A tyrosine flanked by leucine and arginine marks a helical patch on the target, a bacterial L-2-amino-thiazoline-4-carboxylic acid hydrolase. A 92-residue minibinder meets this patch mainly through its third and fourth helices and nearby loops.

Target sequence: MTGKPTNKLLYDAIKDRGTAYLMVFRELKARYGEDEAKDVMRSASRAHGLHIGRSLADCAPRDFQCMARGFAKSPDDGSVFCPDIRRLDSTCLEVKMMACPIKDAWVEAGCSEAEIITLLYCASALDEATLEAAGFDYEIELWSPGQEGCCLTRITEKTNL

Starting binder: MSVLGKAMASKSAEEEEKKLEKLMKKLEKSDYYEDFGKSIDRLEKKSDPKEPEETQQLILMIMKAFATPGLIEALADDEDDIEELKELLGLN

Predicted structure:
């Protein structure tokens, strides 16, 4: 059930975007250094996330069922990232992505674990901005070597009034 | 003005320069793309003005990697603009 993508066309399309991210990151790093590469990649990812997150604003302040459908299972009802929803109640949504076509592209390209972690740091800015625009607090634990799947996200009601 | 606008370019590169400048202005006007546009401006200022074609290609590569239908719709003023942006970004 979990951990294996079932929409191959969409999976492959998102994997191809992962390859494009890698090529951009390496070119930026070669020309301007790693700090600048991370800044550009994260700012682009944030812009994308802000756009997505506005469509989720009706889930705020605490409709975690809404966020499970619109964030955790996106895209295509979980058929690509294979979300493992570990907690879903009136106070919290916690989800582990058991597949990640973007990370798979980097693994297949032969990226070192350090480069994969850096690229995940860059790409995670999309989720940061999505959750901020949707109106939630969050914690994202990036994948690290030895872990199954990819990143773990915990979403809670925004505490600042 | 960007580094692209400062370099003397071929006639075909001048056309691509104008298209890219239009895209950059749309990014700067968008509330949620403003920080991205500022990051691109910093890259242009750090780039070698004697190598404008390399800078143009890099910026276009970045835009294409992060272009989505949602981004196109957010930046476009009308349907003709959507088609122009898709062509510029290779999303046809």
């Amino acid at each position: 059930m979990t951990g294996k993508p079932t929409n191959k066309l969409l999976y492959d399309a998102i994997k191809d975007r992962g390859t494009a991210y890698l090529m951009v990151f390496r070119e930026l790093k070669a020309r301007y250094g790693e700090d600048e590469a991370k800044d550009v990649m994260r700012s682009a990812s944030r812009a994308h996330g802000l756009h997505i997150g506005r469509s989720l604003a009706d889930c705020a302040p605490r409709d975690f069922q809404c966020m499970a459908r619109g964030f955790a299972k996106s895209p295509d009802d979980g058929s690509v990232f294979c979300p493992d929803i570990r907690r879903l109640d009136s106070t919290c949504l916690e989800v582990k992505m058991m597949a990640c076509p973007i990370k798979d592209a980097w693994v297949e390209a032969g990226c070192s674990e350090a480069e994969i972690i850096t690229l995940l740091y860059c790409a995670s800015a999309l989720d940061e901005a999505t959750l901020e625009a949707a109106g939630f607090d969050y914690e994202i634990e990036l994948w690290s070597p030895g872990q199954e799947g990819c990143c773990l996200t915990r979403i809670t009601e925004k505490t600042n009034l | 003005m960007s580094v692209l606008g400062k370099a003397m370019a071929s006639k075909s590169a001048e056309e691509e320069e104008k298209k890219l400048e239009k895209l950059m202005k749309k990014l700067e006007k968008s509330d949620y793309y403003e920080d991205f546009g500022k990051s691109i401006d910093r890259l242009e200022k750090k780039s070698d003005p004697k190598e404008p074609e390399e800078t143009q290609q890099l910026i276009l590569m970045i835009m294409k990697a992060f272009a989505t239908p949602g981004l196109i719709e957010a930046l476009a003023d009308d349907e003709d603009d959507i088609e122009e942006l898709k062509e510029l970004l290779g999303l046809n």

None of these binders has been made or tested; all structures and binding effects are predicted. Each step swaps binder residues in the current lead, the best design so far, beginning with the starting binder.

## Step 1: E54F/L58F

In helix 4, E54 makes a backbone hydrogen bond with target R31, while L58 rests against target E27, L28, R31 and Y32. How does E54F/L58F affect binding?

Prediction: Very negatively, most likely. No reliable pose emerges. A rigid ring may crowd the space around L58, though either swap could be responsible.

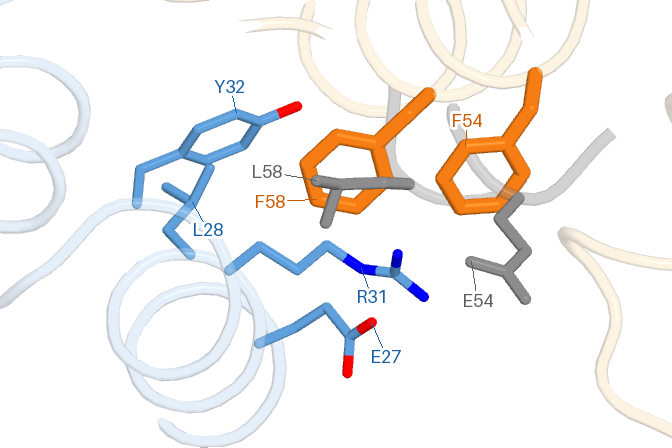
L58F and E54F near target E27, L28, R31 and Y32, with old side chains gray, new ones orange and target residues blue. The close-ups each come from a single predicted structure, whose polar contacts are dashed; the discussion ignores those that don't recur across predictions.

## Step 2: S47D/I62K

Loop residue S47 hydrogen-bonds to target Y32, and I62 nestles against target V24, L28 and V40. Does S47D/I62K gain affinity?

Prediction: No, it reduces affinity sharply. The binding mode becomes uncertain, plausibly because lysine brings a charge among greasy side chains.

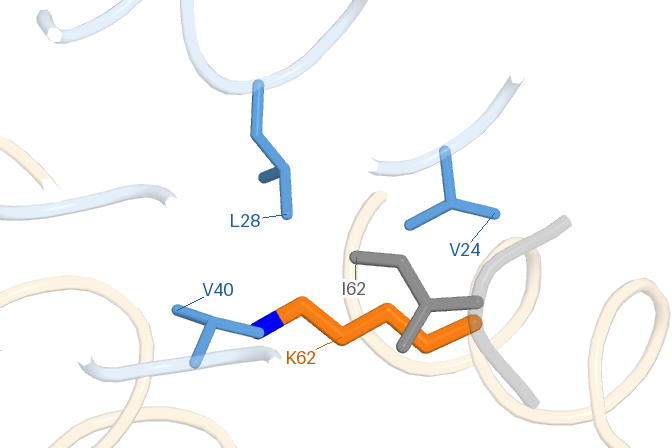
I62K, laid onto the lead's pose, with target V24, L28 and V40.

## Step 3: Y32F/R42V

The binder's own Y32, in a loop, contacts target L50, H51 and R54 and hydrogen-bonds to H51. Binder R42 forms a salt bridge with target D39. Is Y32F/R42V tighter or looser than the current lead?

Prediction: Looser. The pose is unclear. Removing a hydroxyl and a charge may cost both polar links.

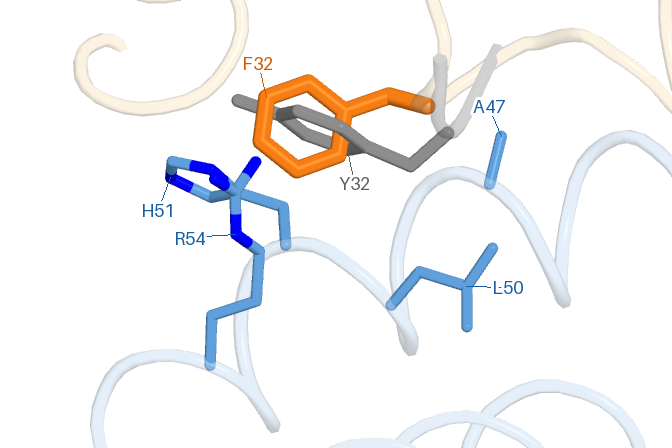
Y32F beside target A47, L50, H51 and R54.

## Step 4: F36H/L43M

In helix 3, F36 lies over target S43 and A44, and L43 meets target L28, Y32 and V40. Would F36H/L43M mature affinity?

Prediction: No, it erodes affinity badly. The variant finds no convincing position. Polar histidine and flexible methionine may fit these surfaces less snugly.

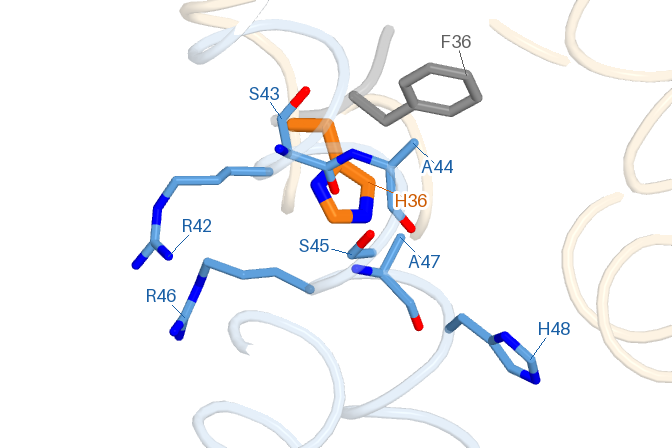
F36H, laid onto the lead's pose, near target S43, A44 and A47.

## Step 5: Y33F/F36M

Loop residue Y33 leans on target A47, beside F36 on target S43 and A44. What impact does Y33F/F36M have on binding?

Prediction: Negative, most likely. The complex is poorly defined. Small target side chains may need a broad ring to cover them, which methionine lacks.

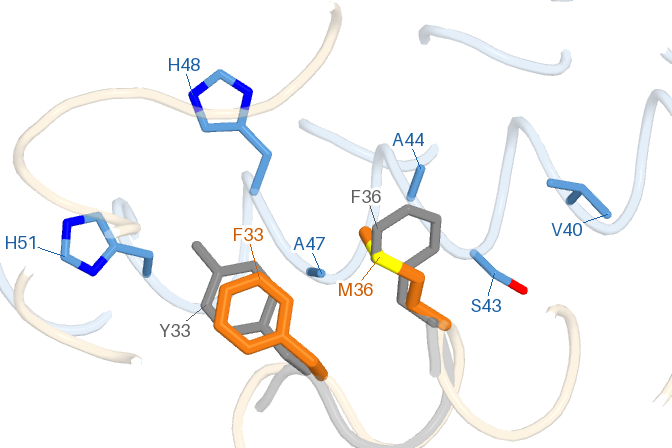
F36M and Y33F facing target S43, A44 and A47.

## Step 6: K46E/M61A

K46 lies along target Y32 and pairs with target E36, while M61 contacts target V24 and E27. Is K46E/M61A a gain-of-affinity change?

Prediction: No, affinity falls steeply. No dependable pose remains. Glutamate would be expected to repel target E36, and alanine offers little packing surface.

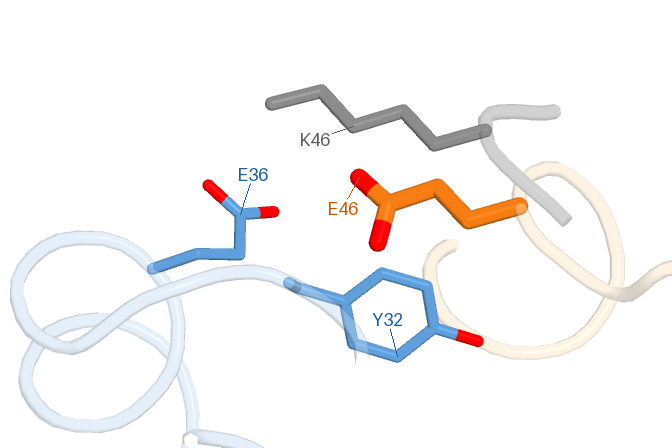
K46E with target Y32 and E36.

## Step 7: Y33F/M61L

Y33 sits against target A47, and M61 spans target V24 and E27. Does Y33F/M61L bind more tightly or more loosely than the current lead?

Prediction: More loosely. F33 still touches target A47, but L61 keeps only target V24. Binder L71 also takes over from T68 against target H48. Leucine's shorter reach may matter, although the missing hydroxyl could contribute too.

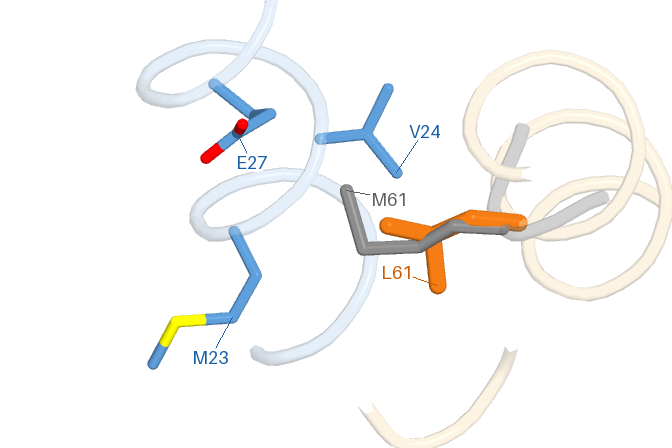
M61L beside target M23, V24 and E27.

## Step 8: S39L/F66S

S39 hydrogen-bonds to target D39 and S43, and F66 sits among target Y21, M41, A44 and S45. Is S39L/F66S affinity-maturing?

Prediction: No, it erodes affinity severely. The binder has no clear placement. Leucine cannot supply serine's side-chain hydrogen bonds, and serine probably leaves the ring's space empty.

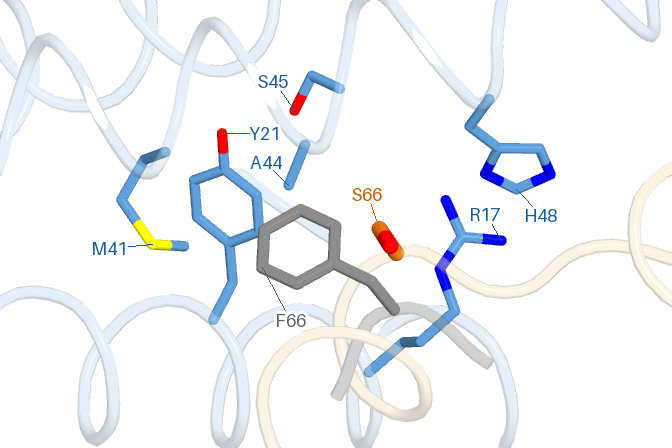
F66S among target Y21, M41, A44 and S45.

## Step 9: D31Y/F36Y

Loop residue D31 only grazes target R54, whereas F36 covers target S43 and A44. How would you describe the effect of D31Y/F36Y on binding?

Prediction: Negative, most likely. The pose is again doubtful. Position 36 may be particular about shape and polarity, but losing an acid near target R54 could also hurt.

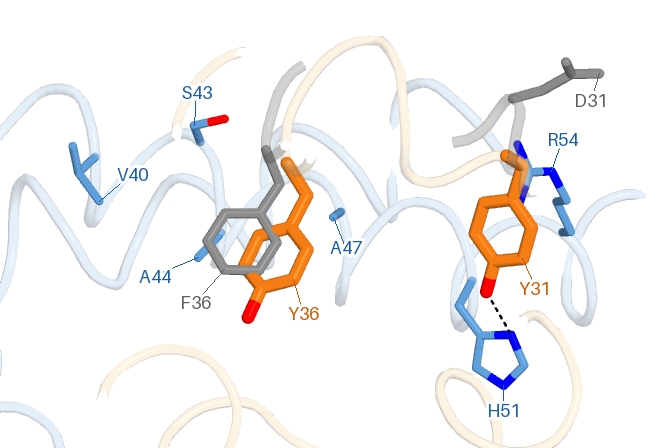
F36Y and D31Y near target S43, A44, A47 and R54.

## Step 10: Y33L/D35E

Y33 contacts target A47, and D35, in helix 3, brushes target S43. Does Y33L/D35E improve affinity?

Prediction: No, it reduces affinity. No trustworthy arrangement appears. Leucine may cover target A47 less well than tyrosine, though the longer acid is not tested alone.

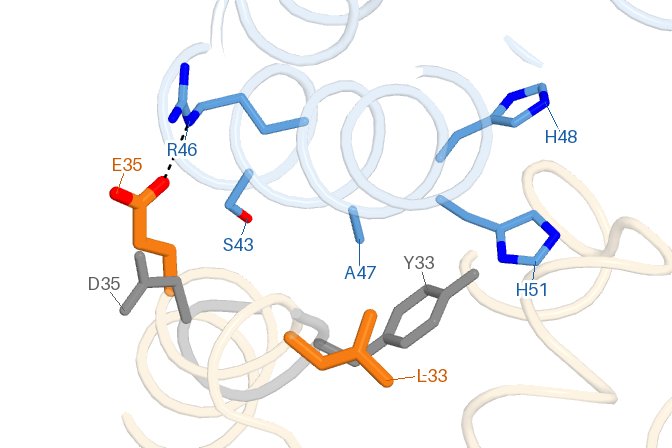
D35E and Y33L near target S43, R46 and A47.

## Step 11: R42Y/F66I

R42 pairs with target D39, and F66 fills the space by target Y21, M41, A44 and S45. Relative to the current lead, is R42Y/F66I tighter or looser?

Prediction: Much looser. The docking is unresolved. Tyrosine cannot form the salt bridge, and isoleucine, though hydrophobic, may be a poor stand-in for a flat ring.

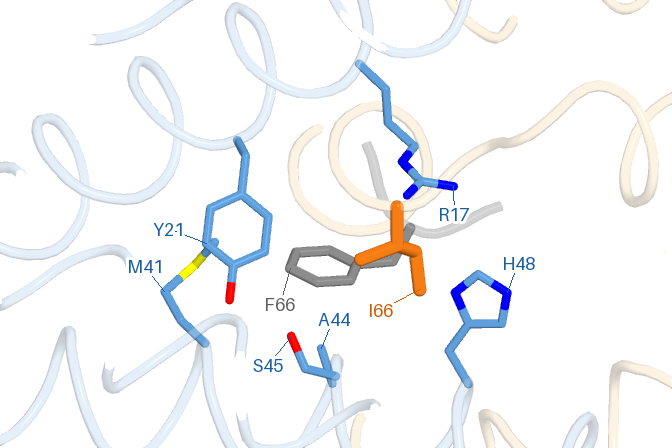
F66I with target Y21, M41, A44 and S45.

## Step 12: D35N/L58K

D35 makes only glancing contact with target S43, while L58 is surrounded by target E27, L28, R31 and Y32. Would D35N/L58K count as affinity maturation?

Prediction: No, affinity drops heavily. The pose is unreliable. Lysine would put a positive charge near target R31; together with step 1, this suggests a preference for a compact nonpolar side chain.

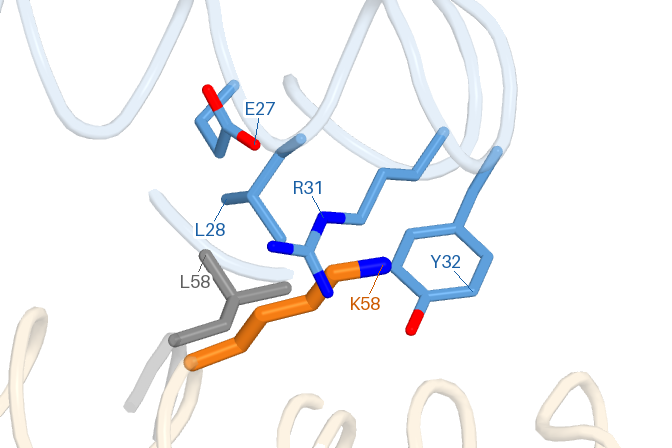
L58K, laid onto the lead's pose, with target E27, L28, R31 and Y32.

## Step 13: I40T/A67L

I40, in helix 3, just reaches target V40, and loop residue A67 has no lasting target contact. What does I40T/A67L do to binding?

Prediction: It most likely weakens it. No firm pose results, and such sparse contacts do not explain why. The binder's own packing may be disturbed.

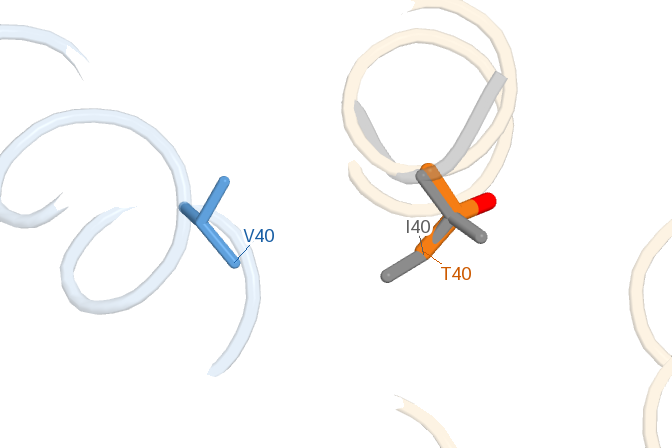
I40T next to target V40.

## Step 14: E34A/E44Y

E34 and E44 both sit in helix 3 without steady target contact. Is E34A/E44Y a gain-of-affinity change?

Prediction: Yes, affinity improves, and this variant becomes the current lead. Neither new residue engages the target steadily, and binder S47 loses its hydrogen bond to target Y32, so contacts do not explain the gain. Removing two negative charges or steadying the helix might help indirectly.

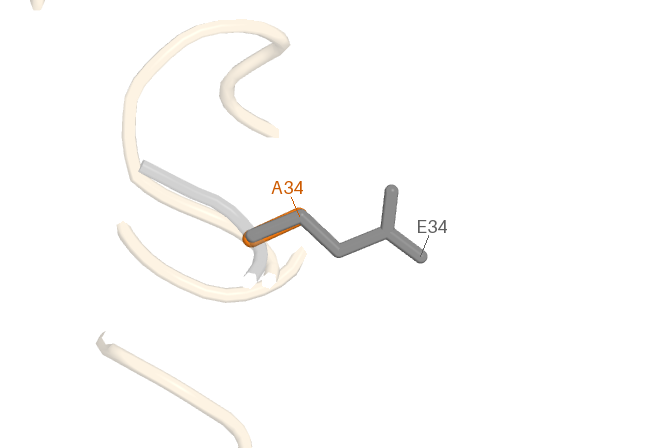
E34A, with no target residue close enough to draw.

## Step 15: Y32L/A65K

In the current lead, binder Y32 rests on target L50, H51 and R54, while A65 lightly touches target R17, A20, Y21 and V24. Is Y32L/A65K a tighter or a looser binder?

Prediction: Far looser. The complex loses its defined pose. Leucine gives up tyrosine's ring and hydroxyl, and lysine may be too long for alanine's spot.

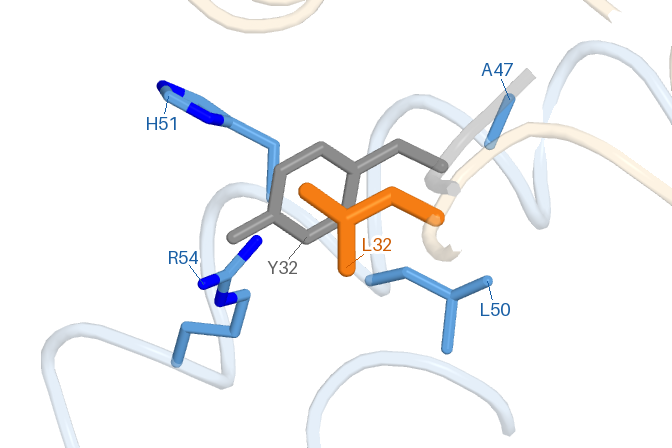
Y32L beside target A47, L50, H51 and R54.

## Step 16: L43K/A65G

L43 now contacts target L28, Y32, E36 and V40, and A65 skims target R17, A20, Y21 and V24. Does L43K/A65G mature affinity?

Prediction: No, it erodes affinity greatly. No credible pose is found. Lysine probably suits this largely nonpolar cluster poorly, and glycine may loosen helix 4.

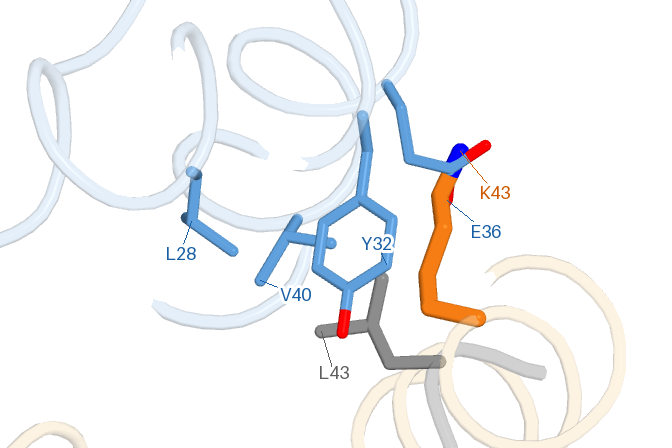
L43K, laid onto the lead's pose, with target L28, Y32, E36 and V40.

## Step 17: E54H/Q57E

E54 makes only faint contact with target R31 in the current lead, and nearby Q57 has no steady target partner. How does E54H/Q57E affect binding?

Prediction: Very positively, most likely, so both swaps are kept. H54 lies against target R31 and hydrogen-bonds to it, while E57 gains no lasting contact. Binder S47 regains its bond to target Y32, although I62 loses target V24 and F66 loses target S45. Histidine's ability to pack and hydrogen-bond at once may explain the gain, but its share cannot be separated from that of E57.

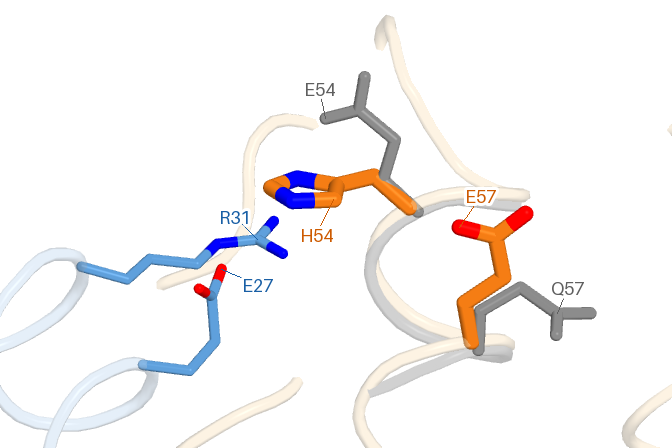
E54H and Q57E near target E27 and R31.

## What the target wants

The best design overall carries E34A/E44Y/E54H/Q57E. It has a confidently modelled interface and is predicted to bind far better than the start.

Final binder: MSVLGKAMASKSAEEEEKKLEKLMKKLEKSDYYADFGKSIDRLYKKSDPKEPEHTQELILMIMKAFATPGLIEALADDEDDIEELKELLGLN

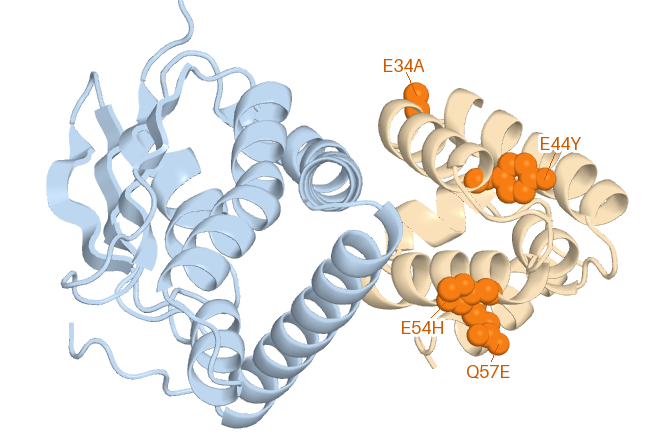
The final complex, with the target pale blue, the binder pale orange and changed side chains as orange spheres.

The predictions favor a nonpolar center: binder L43, L58, M61 and I62 against target V24, L28, Y32 and V40, with a small A65 by target A20. They favor phenylalanines at binder 36 and 66, on either side of target A44, and tyrosines at binder 32 and 33 along target A47, L50, H51 and R54.

Around that center, they favor matched polar partners: binder R42 and K46 for target D39 and E36, serines at binder 39 and 47 for hydrogen bonds, and H54 for target R31. The other retained swaps make no steady target contact.

They disfavor lysine in the nonpolar center, an acid facing target E36, and replacing the contacting rings, even with close relatives. Because every swap comes paired with another, these preferences remain inferences about individual positions.